The target is the probable septum site-determining protein MinC from Alicyclobacillaceae, possibly a single domain of it.

Target sequence: MGHQTGCETLRTRTPVTIKGIRDGLVFILHDECSLDEILEDLEEKVNGTHRQLLAGPIIKVTIQTGGRKFSAEQEAKVRKKLSSHGNLIIQEFQSAWDAMIQLPKPSQRVHYGTVRSGQVIEHDGDVVVIGDINPGGQVLATGDIFVMGTLRGMAHAGCKGNEEAVIAAVFFQPSQLRIHDVISRAPDTGETQPLETEMEFAYLRERQMAVDKLSHLYSIRARD

Starting binder sequence: MSEIARALIEALEEEEDPEVAAVRMFRLLKAILRGEVGEEDEEPLTDALERVLRREYEERRRR

This is the structural model for those sequences.
Amino acid sequence: MGHQTGCETLRTRTPVTIKGIRDGLVFILHDECSLDEILEDLEEKVNGTHRQLLAGPIIKVTIQTGGRKFSAEQEAKVRKKLSSHGNLIIQEFQSAWDAMIQLPKPSQRVHYGTVRSGQVIEHDGDVVVIGDINPGGQVLATGDIFVMGTLRGMAHAGCKGNEEAVIAAVFFQPSQLRIHDVISRAPDTGETQPLETEMEFAYLRERQMAVDKLSHLYSIRARD
Amino acid sequence: MSEIARALIEALEEEEDPEVAAVRMFRLLKAILRGEVGEEDEEPLTDALERVLRREYEERRRR
């Protein structure tokens, strides 16, 4: 499994990008470059910027690794390269995962179980239901609603004015949908089989309710 | 497919805590719907999301 060519012949981006933030620096280690290329560039930048960095007292550094996970050994190599040159303090290694999966700023409420007839779940934020919403069950959210099961009751997303809110479910058979102030009711029904339905979501397009399959998302965007 | 997408798929497939899994799937769904994932990653991430959701649904029905 050998790859003999390290980097492209002509490159406009270096293996390491350094950005200033309010309380320190962020080192972005581009995930298209090998660890060896990154370590070499780090040494060059630290030697080149060493005197500038010494103008401040202690400089906090966050290392962003992109889509790859560094092993402890790989992290140690990066730490060694940076710590041997003075006042840089590595606070943490962050992958793009940490940025996307973001630890807790949760406005979302997670509800375990079925929302049954007569039950109402209301939340100022997003709602995730691990279960079904039965006929007569209701979920209201100021944000998005995600049902990890069959939606057969009522769901009201964006209830304080968010027209970009969405409602999604593994199986989509709602009795009523509301997004912001737009209402869509299903006709009387009694026979749809959920096992054959692909995952669907509801959203507003030109102030009208639309329901589409998640697998068709690319085609949906092209309709505009 | 990017390294980020591959790592996300592995995390979705291997997460054992149902609440953590649900929140991750929800955040991934939002990123997909908002067009915030790369064009080369959208289809693989969508496929993985639907696969894991369907698997979780079927497992809950077994009780």

All structures and binding outcomes described here are computed predictions, not measurements.

The first candidate substitutes R to Q at position 60, in binder helix 3, and computes as negative for binding against the starting design, the initial reference. R60 lies against target I130 and M148 and hydrogen-bonds to the M148 backbone. Q60 only grazes this patch, and the binder shifts, losing contacts elsewhere with target Y112, M148 and M199. A shorter polar side chain probably covers this hydrophobic surface poorly. The reference stands.

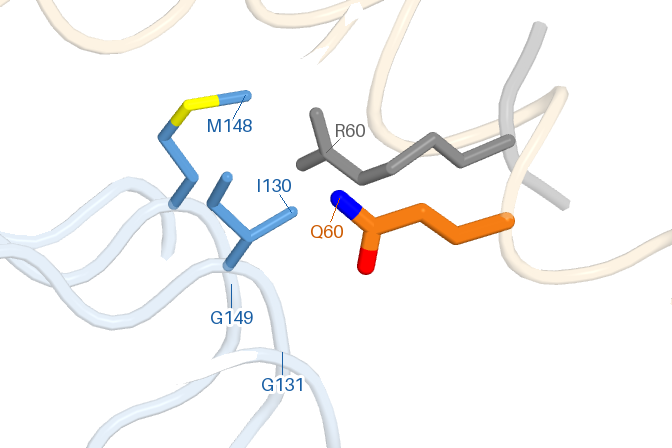
R to Q at position 60 beside target I130, G131, M148 and G149, with the old side chain gray, the new one orange and target residues blue. Only one of the repeated predictions is pictured each time, with dashes for its possible hydrogen bonds; the discussion ignores those that don't recur across predictions.

According to the prediction, R to I at position 24, in helix 2, makes the binder no better or worse at holding the target. R24 brushes target I101, whereas I24 rests against target W97. The new hydrophobic contact brings no evident advantage, and R24 is retained.

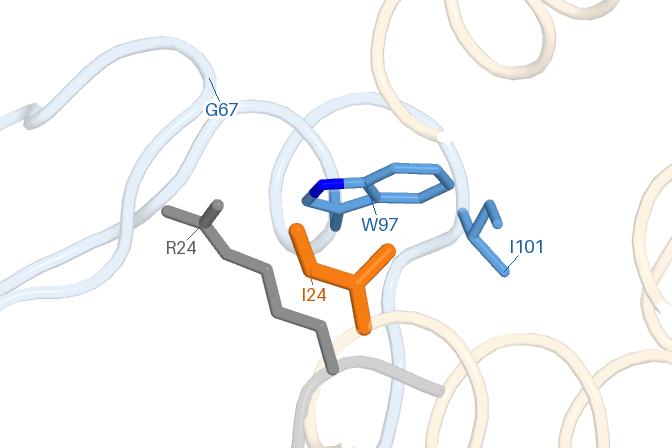
R to I at position 24, with target G67, W97 and I101.

The candidate combining I to G at position 4, E to D at position 39 and L to H at position 49 shows a large loss in predicted affinity. In the reference, I4 in helix 1 skims target W97, L49 in helix 3 skims target L214, and E39 has no stable partner. The candidate cannot be placed reliably on the target and is dropped. Glycine may loosen its helix and histidine may disturb the binder's core, but neither effect is isolated.

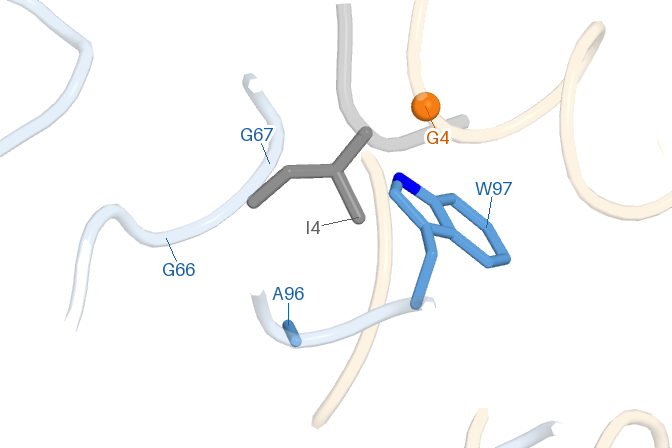
I to G at position 4, with target G66, G67, A96 and W97.

R to V at position 27, in helix 2, appears inconsequential for predicted binding. R27 hydrogen-bonds to the backbone of target I101. V27 makes no lasting contact, while binder V23 picks up target Q108. The hydrogen bond seems dispensable or compensated, and the reference is unchanged.

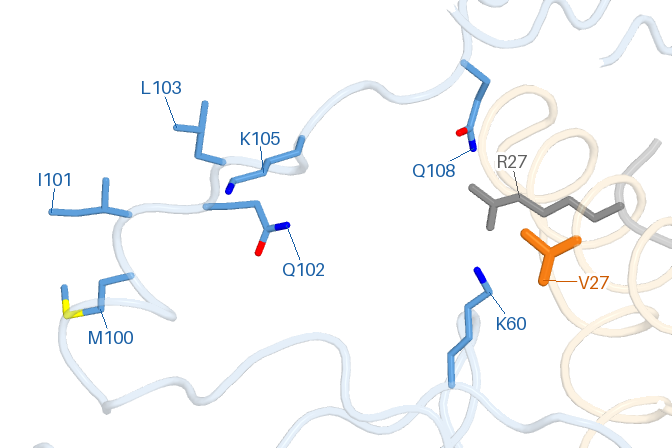
R to V at position 27, with target K60, M100, I101, Q102, L103, K105 and Q108.

Introduced into the reference, E to R at position 10 produces a predicted gain in binding. E10, in helix 1, has no consistent partner, but R10 forms salt bridges with D31 and E32 in a target loop. The charge reversal plausibly turns an unfavorable approach to this acidic pair into an attraction. This candidate becomes the reference.

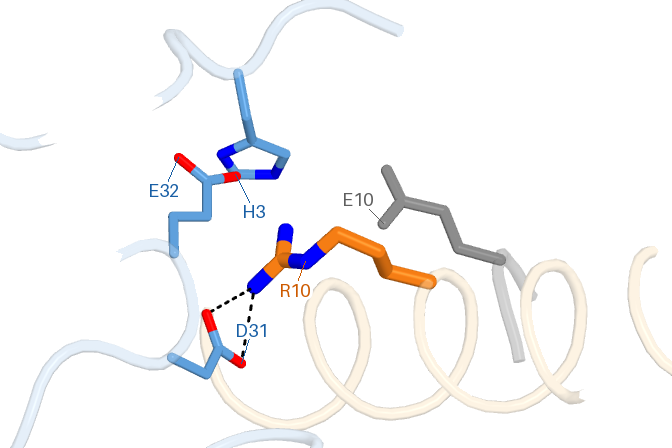
E to R at position 10, with target H3, D31 and E32.

Computed against the new reference, A to Y at position 11 with R to L at position 24 is negative for binding. A11, in helix 1, is just within reach of target G67, and Y11 lies against both G67 and W97. Binder R24 now contacts target W97, as does its replacement L24. The added contact does not explain the decline, and neither substitution is kept.

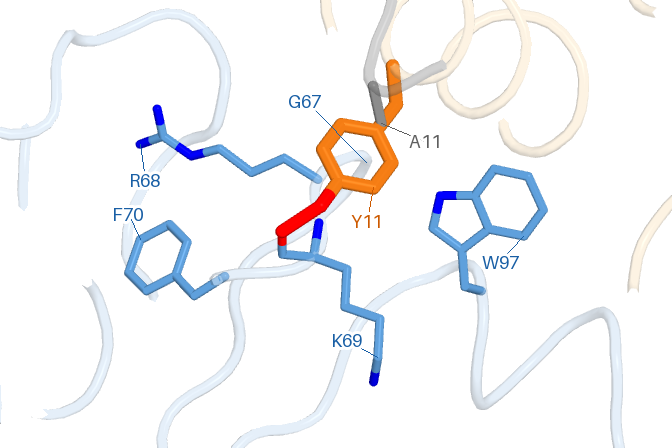
A to Y at position 11, with target G67, R68, K69, F70 and W97.

Together, L to I at position 8, F to L at position 26 and L to K at position 53 are predicted to make the binder much worse at holding the target. In the reference, L8 meets target A96, W97 and M100, F26 covers target D126, V128, D144 and F146, and L53 sits among target F146, M148, V170 and M199. No dependable bound arrangement emerges, and the candidate is discarded. Placing a lysine charge in the hydrophobic site of helix 3 is the likeliest cause, although it is not tested alone.

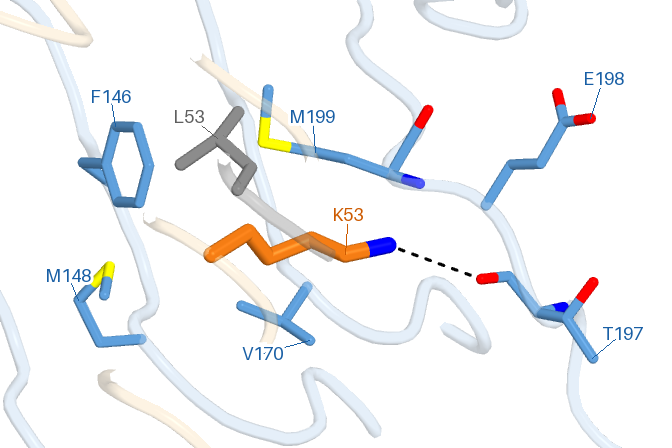
L to K at position 53, with target F146, M148, V170, T197, E198 and M199.

The candidate pairing F to L at position 26 with E to A at position 42 shows a gain in predicted affinity. L26, in helix 2, gives up target V128 but retains D126, D144 and F146. A42, in helix 3, trades a salt bridge with target R221 for contact with Y218. Nearby, binder M25 reaches target F146 and binder I32 reaches target L217, while binder L29, K30 and L33 each lose an interaction. Smaller side chains may let the helices settle differently, but the credit cannot be divided. Both substitutions enter the reference.

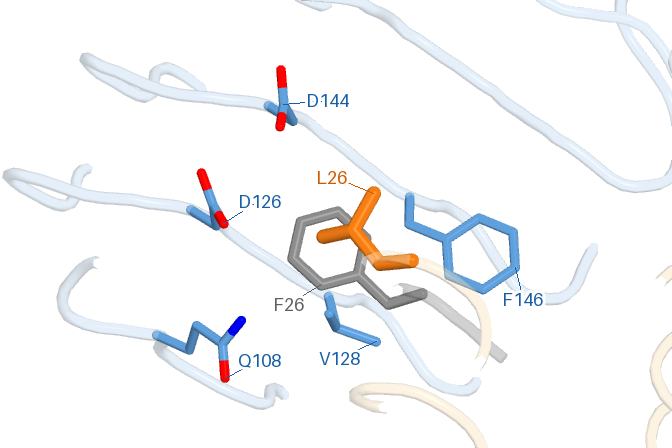
F to L at position 26, with target Q108, D126, V128, D144 and F146.

On its own, A to Y at position 11 appears strongly detrimental to predicted binding. Both residues contact target G67, so the ring finds no new partner, while binder R27 loses target K105 and binder V37 loses target M100. A bulky group so close to the target backbone may displace the binder. A11 stays.

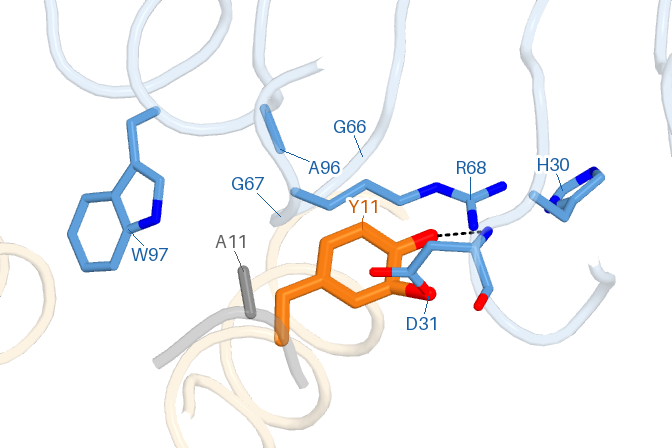
A to Y at position 11, with target H30, D31, G66, G67, R68, A96 and W97.

Introduced together, L to I at position 8 and L to F at position 33 produce no net change in predicted binding. I8 preserves the contacts of L8 with target W97 and M100. F33, in helix 2, adds target V166 and Y203 to the F201 and L217 already reached by leucine. The site accommodates a ring, but the pair offers no clear benefit and is not carried forward.

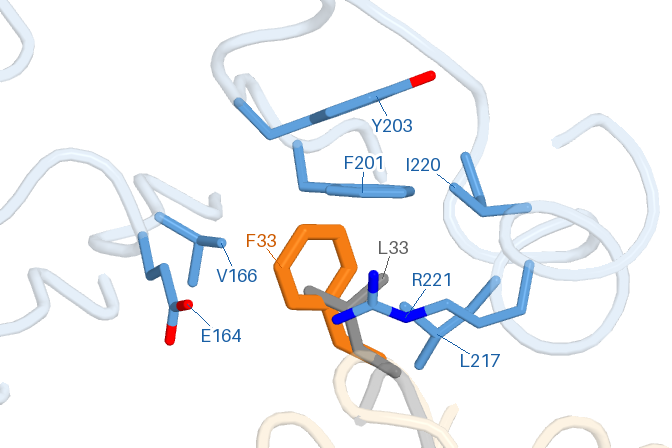
L to F at position 33, with target E164, V166, F201, Y203, L217, I220 and R221.

Computed alone against the reference, R to L at position 24 is strongly negative for binding. R24 lies against target W97, whereas L24 has no persistent contact. Binder I4, A11 and A31 also lose target M100, G67 and I101, respectively, despite new interactions from binder L28 and K30. Because isoleucine is tolerated here in the starting design, the loss may reflect side-chain shape or the altered background more than the missing charge. R24 is retained.

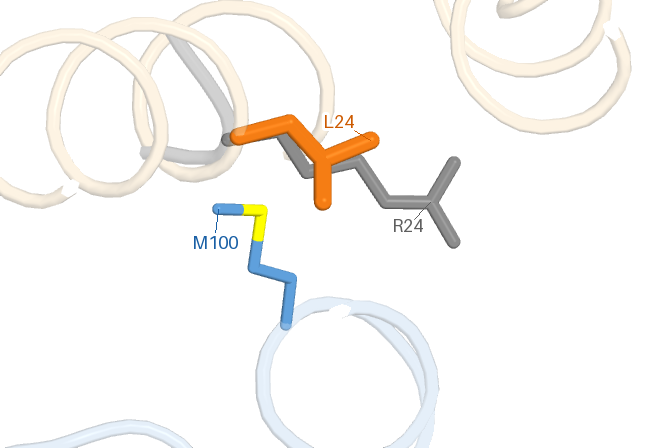
R to L at position 24 near target M100, with the old binder overlaid on the new pose.

According to the prediction, A to I at position 11, E to M at position 19 and A to S at position 31 jointly make the binder worse at holding the target. I11 contacts target W97 in place of G67. In helix 2, M19 keeps target V110 but loses Y112, and S31 exchanges contact with target I101 for a faint one with M100. Binder R24 leaves target W97, and it and R27 form new hydrogen bonds to the target backbone. The rearrangement again suggests crowding at position 11, though any of the substitutions could contribute. The reference holds.

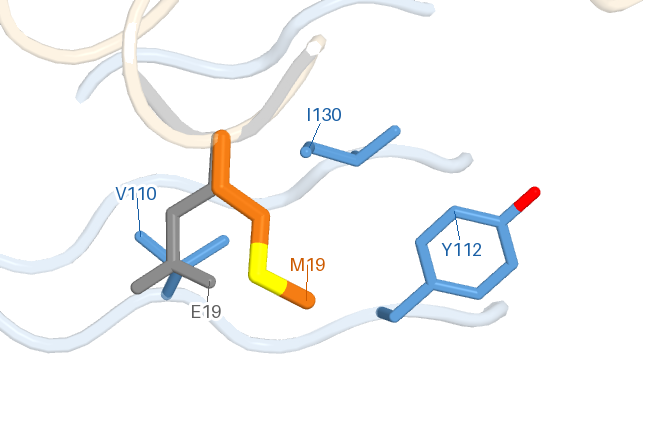
E to M at position 19, with target V110, Y112 and I130 and the old binder overlaid on the new pose.

The candidate with A to Y at position 42 shows a large loss in predicted affinity. Y42 meets target Y218 just as alanine does, but binder A31 loses target I101 and binder V37 loses target M100, while binder A22 gains target F146. The ring may wedge helix 3 into a less favorable position. A42 is kept.

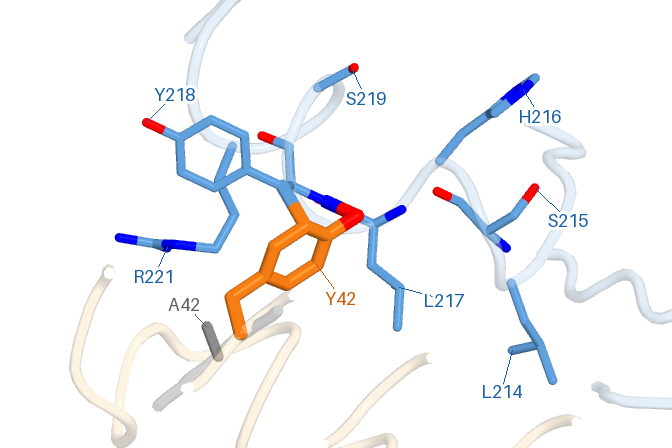
A to Y at position 42, with target L214, S215, H216, L217, Y218, S219 and R221.

The combination of R to V at position 24, L to Y at position 26 and R to L at position 60 appears strongly detrimental to predicted binding. V24 adds target M100 to W97, and Y26 regains target V128 and hydrogen-bonds to D126. L60 rests on target I130 and M148 but lacks arginine's salt bridge to D132 and hydrogen bond to the M148 backbone. Binder I4, A11 and A22 also lose contacts. No single cause can be assigned, and the reference remains.

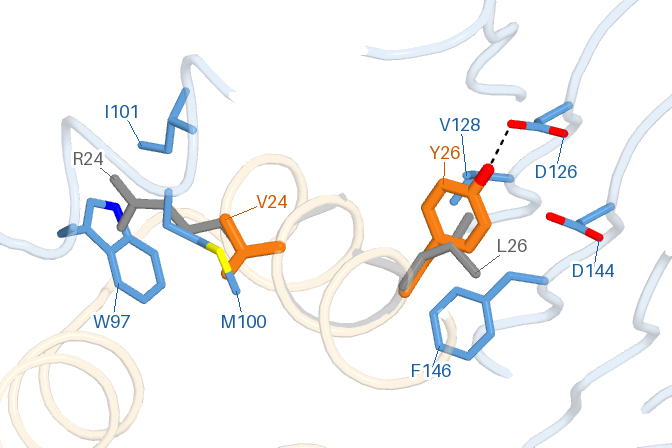
L to Y at position 26 and R to V at position 24, with target W97, M100, I101, D126, V128, D144 and F146.

Introduced into the reference, L to F at position 33, E to G at position 36 and R to I at position 60 produce a predicted gain in binding. F33 extends beyond target F201 and L217 to V166, Y203, I220 and R221, and its backbone hydrogen-bonds to that of A222. G36, in the loop before helix 3, gives up target L103 and only brushes M100. I60 replaces arginine's polar bonds with hydrophobic contact at target I130 and M148. Glycine's flexibility may help F33 seat more fully, but no substitution is isolated. All three enter the reference.

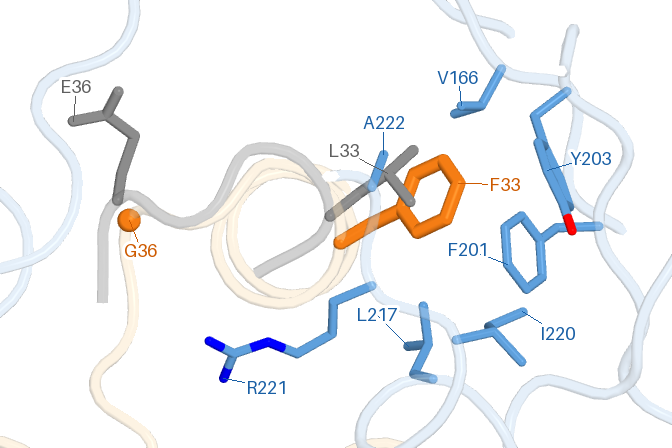
L to F at position 33 and E to G at position 36, with target V166, F201, Y203, L217, I220, R221 and A222.

Computed against this reference, R to E at position 27 with D to M at position 41 is negative for binding. R27 lies along target I101 and K105 and hydrogen-bonds to the P104 backbone, whereas E27 bonds to target W97 instead. M41, in helix 3, firms up a marginal contact with target M100, but binder L26 loses target D144 and binder R34 loses target E164. Since valine is tolerated at position 27 in the starting design, arginine's loss alone may not explain the result. Neither substitution is adopted.

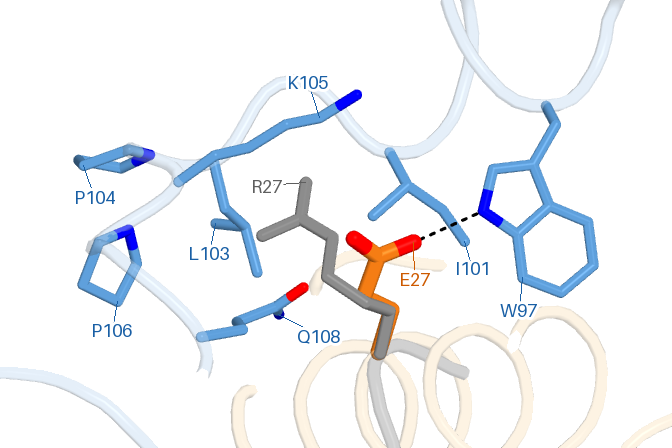
R to E at position 27, with target W97, I101, L103, P104, K105, P106 and Q108.

The best design overall carries R10, L26, F33, G36, A42 and I60. It has a confidently modelled interface and is predicted to bind far better than the start.

Final binder sequence: MSEIARALIRALEEEEDPEVAAVRMLRLLKAIFRGGVGEEDAEPLTDALERVLRREYEEIRRR

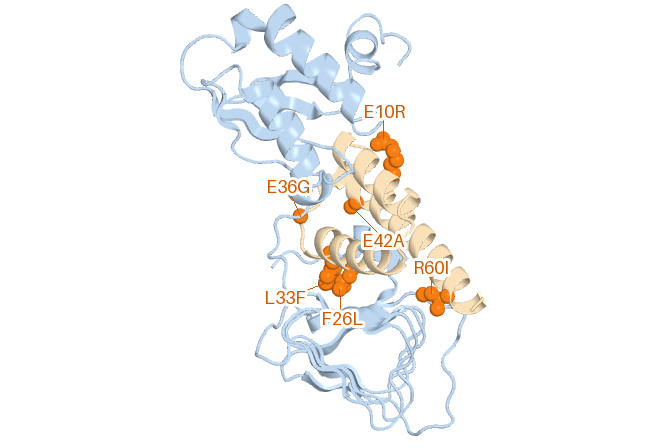
The final complex, with the target pale blue, the binder pale orange and side chains that differ from the start as orange spheres.

The predictions favor hydrophobic coverage of target I130, F146, M148, V170 and M199, supplied by binder A22, M25, L26, L53 and I60, with Y57 alongside at target V170 and F171. Binder F33 fills the site around target F201, Y203 and L217, and binder I4, L8 and R24 cover target W97 and M100. The support for L26, F33, G36, A42 and I60 comes from combinations. The only gain traced to a single substitution is a positive charge at position 10, facing target D31 and E32, and binder K30 makes a similar pairing with target D144.

The predictions also favor small residues at binder positions 11 and 42, where tyrosine is costly. They argue against leucine at position 24, glutamine at position 60 and, less directly, a charge at position 53. Added bulk or an extra local contact is not enough, and is best avoided where it costs contacts elsewhere along the helices.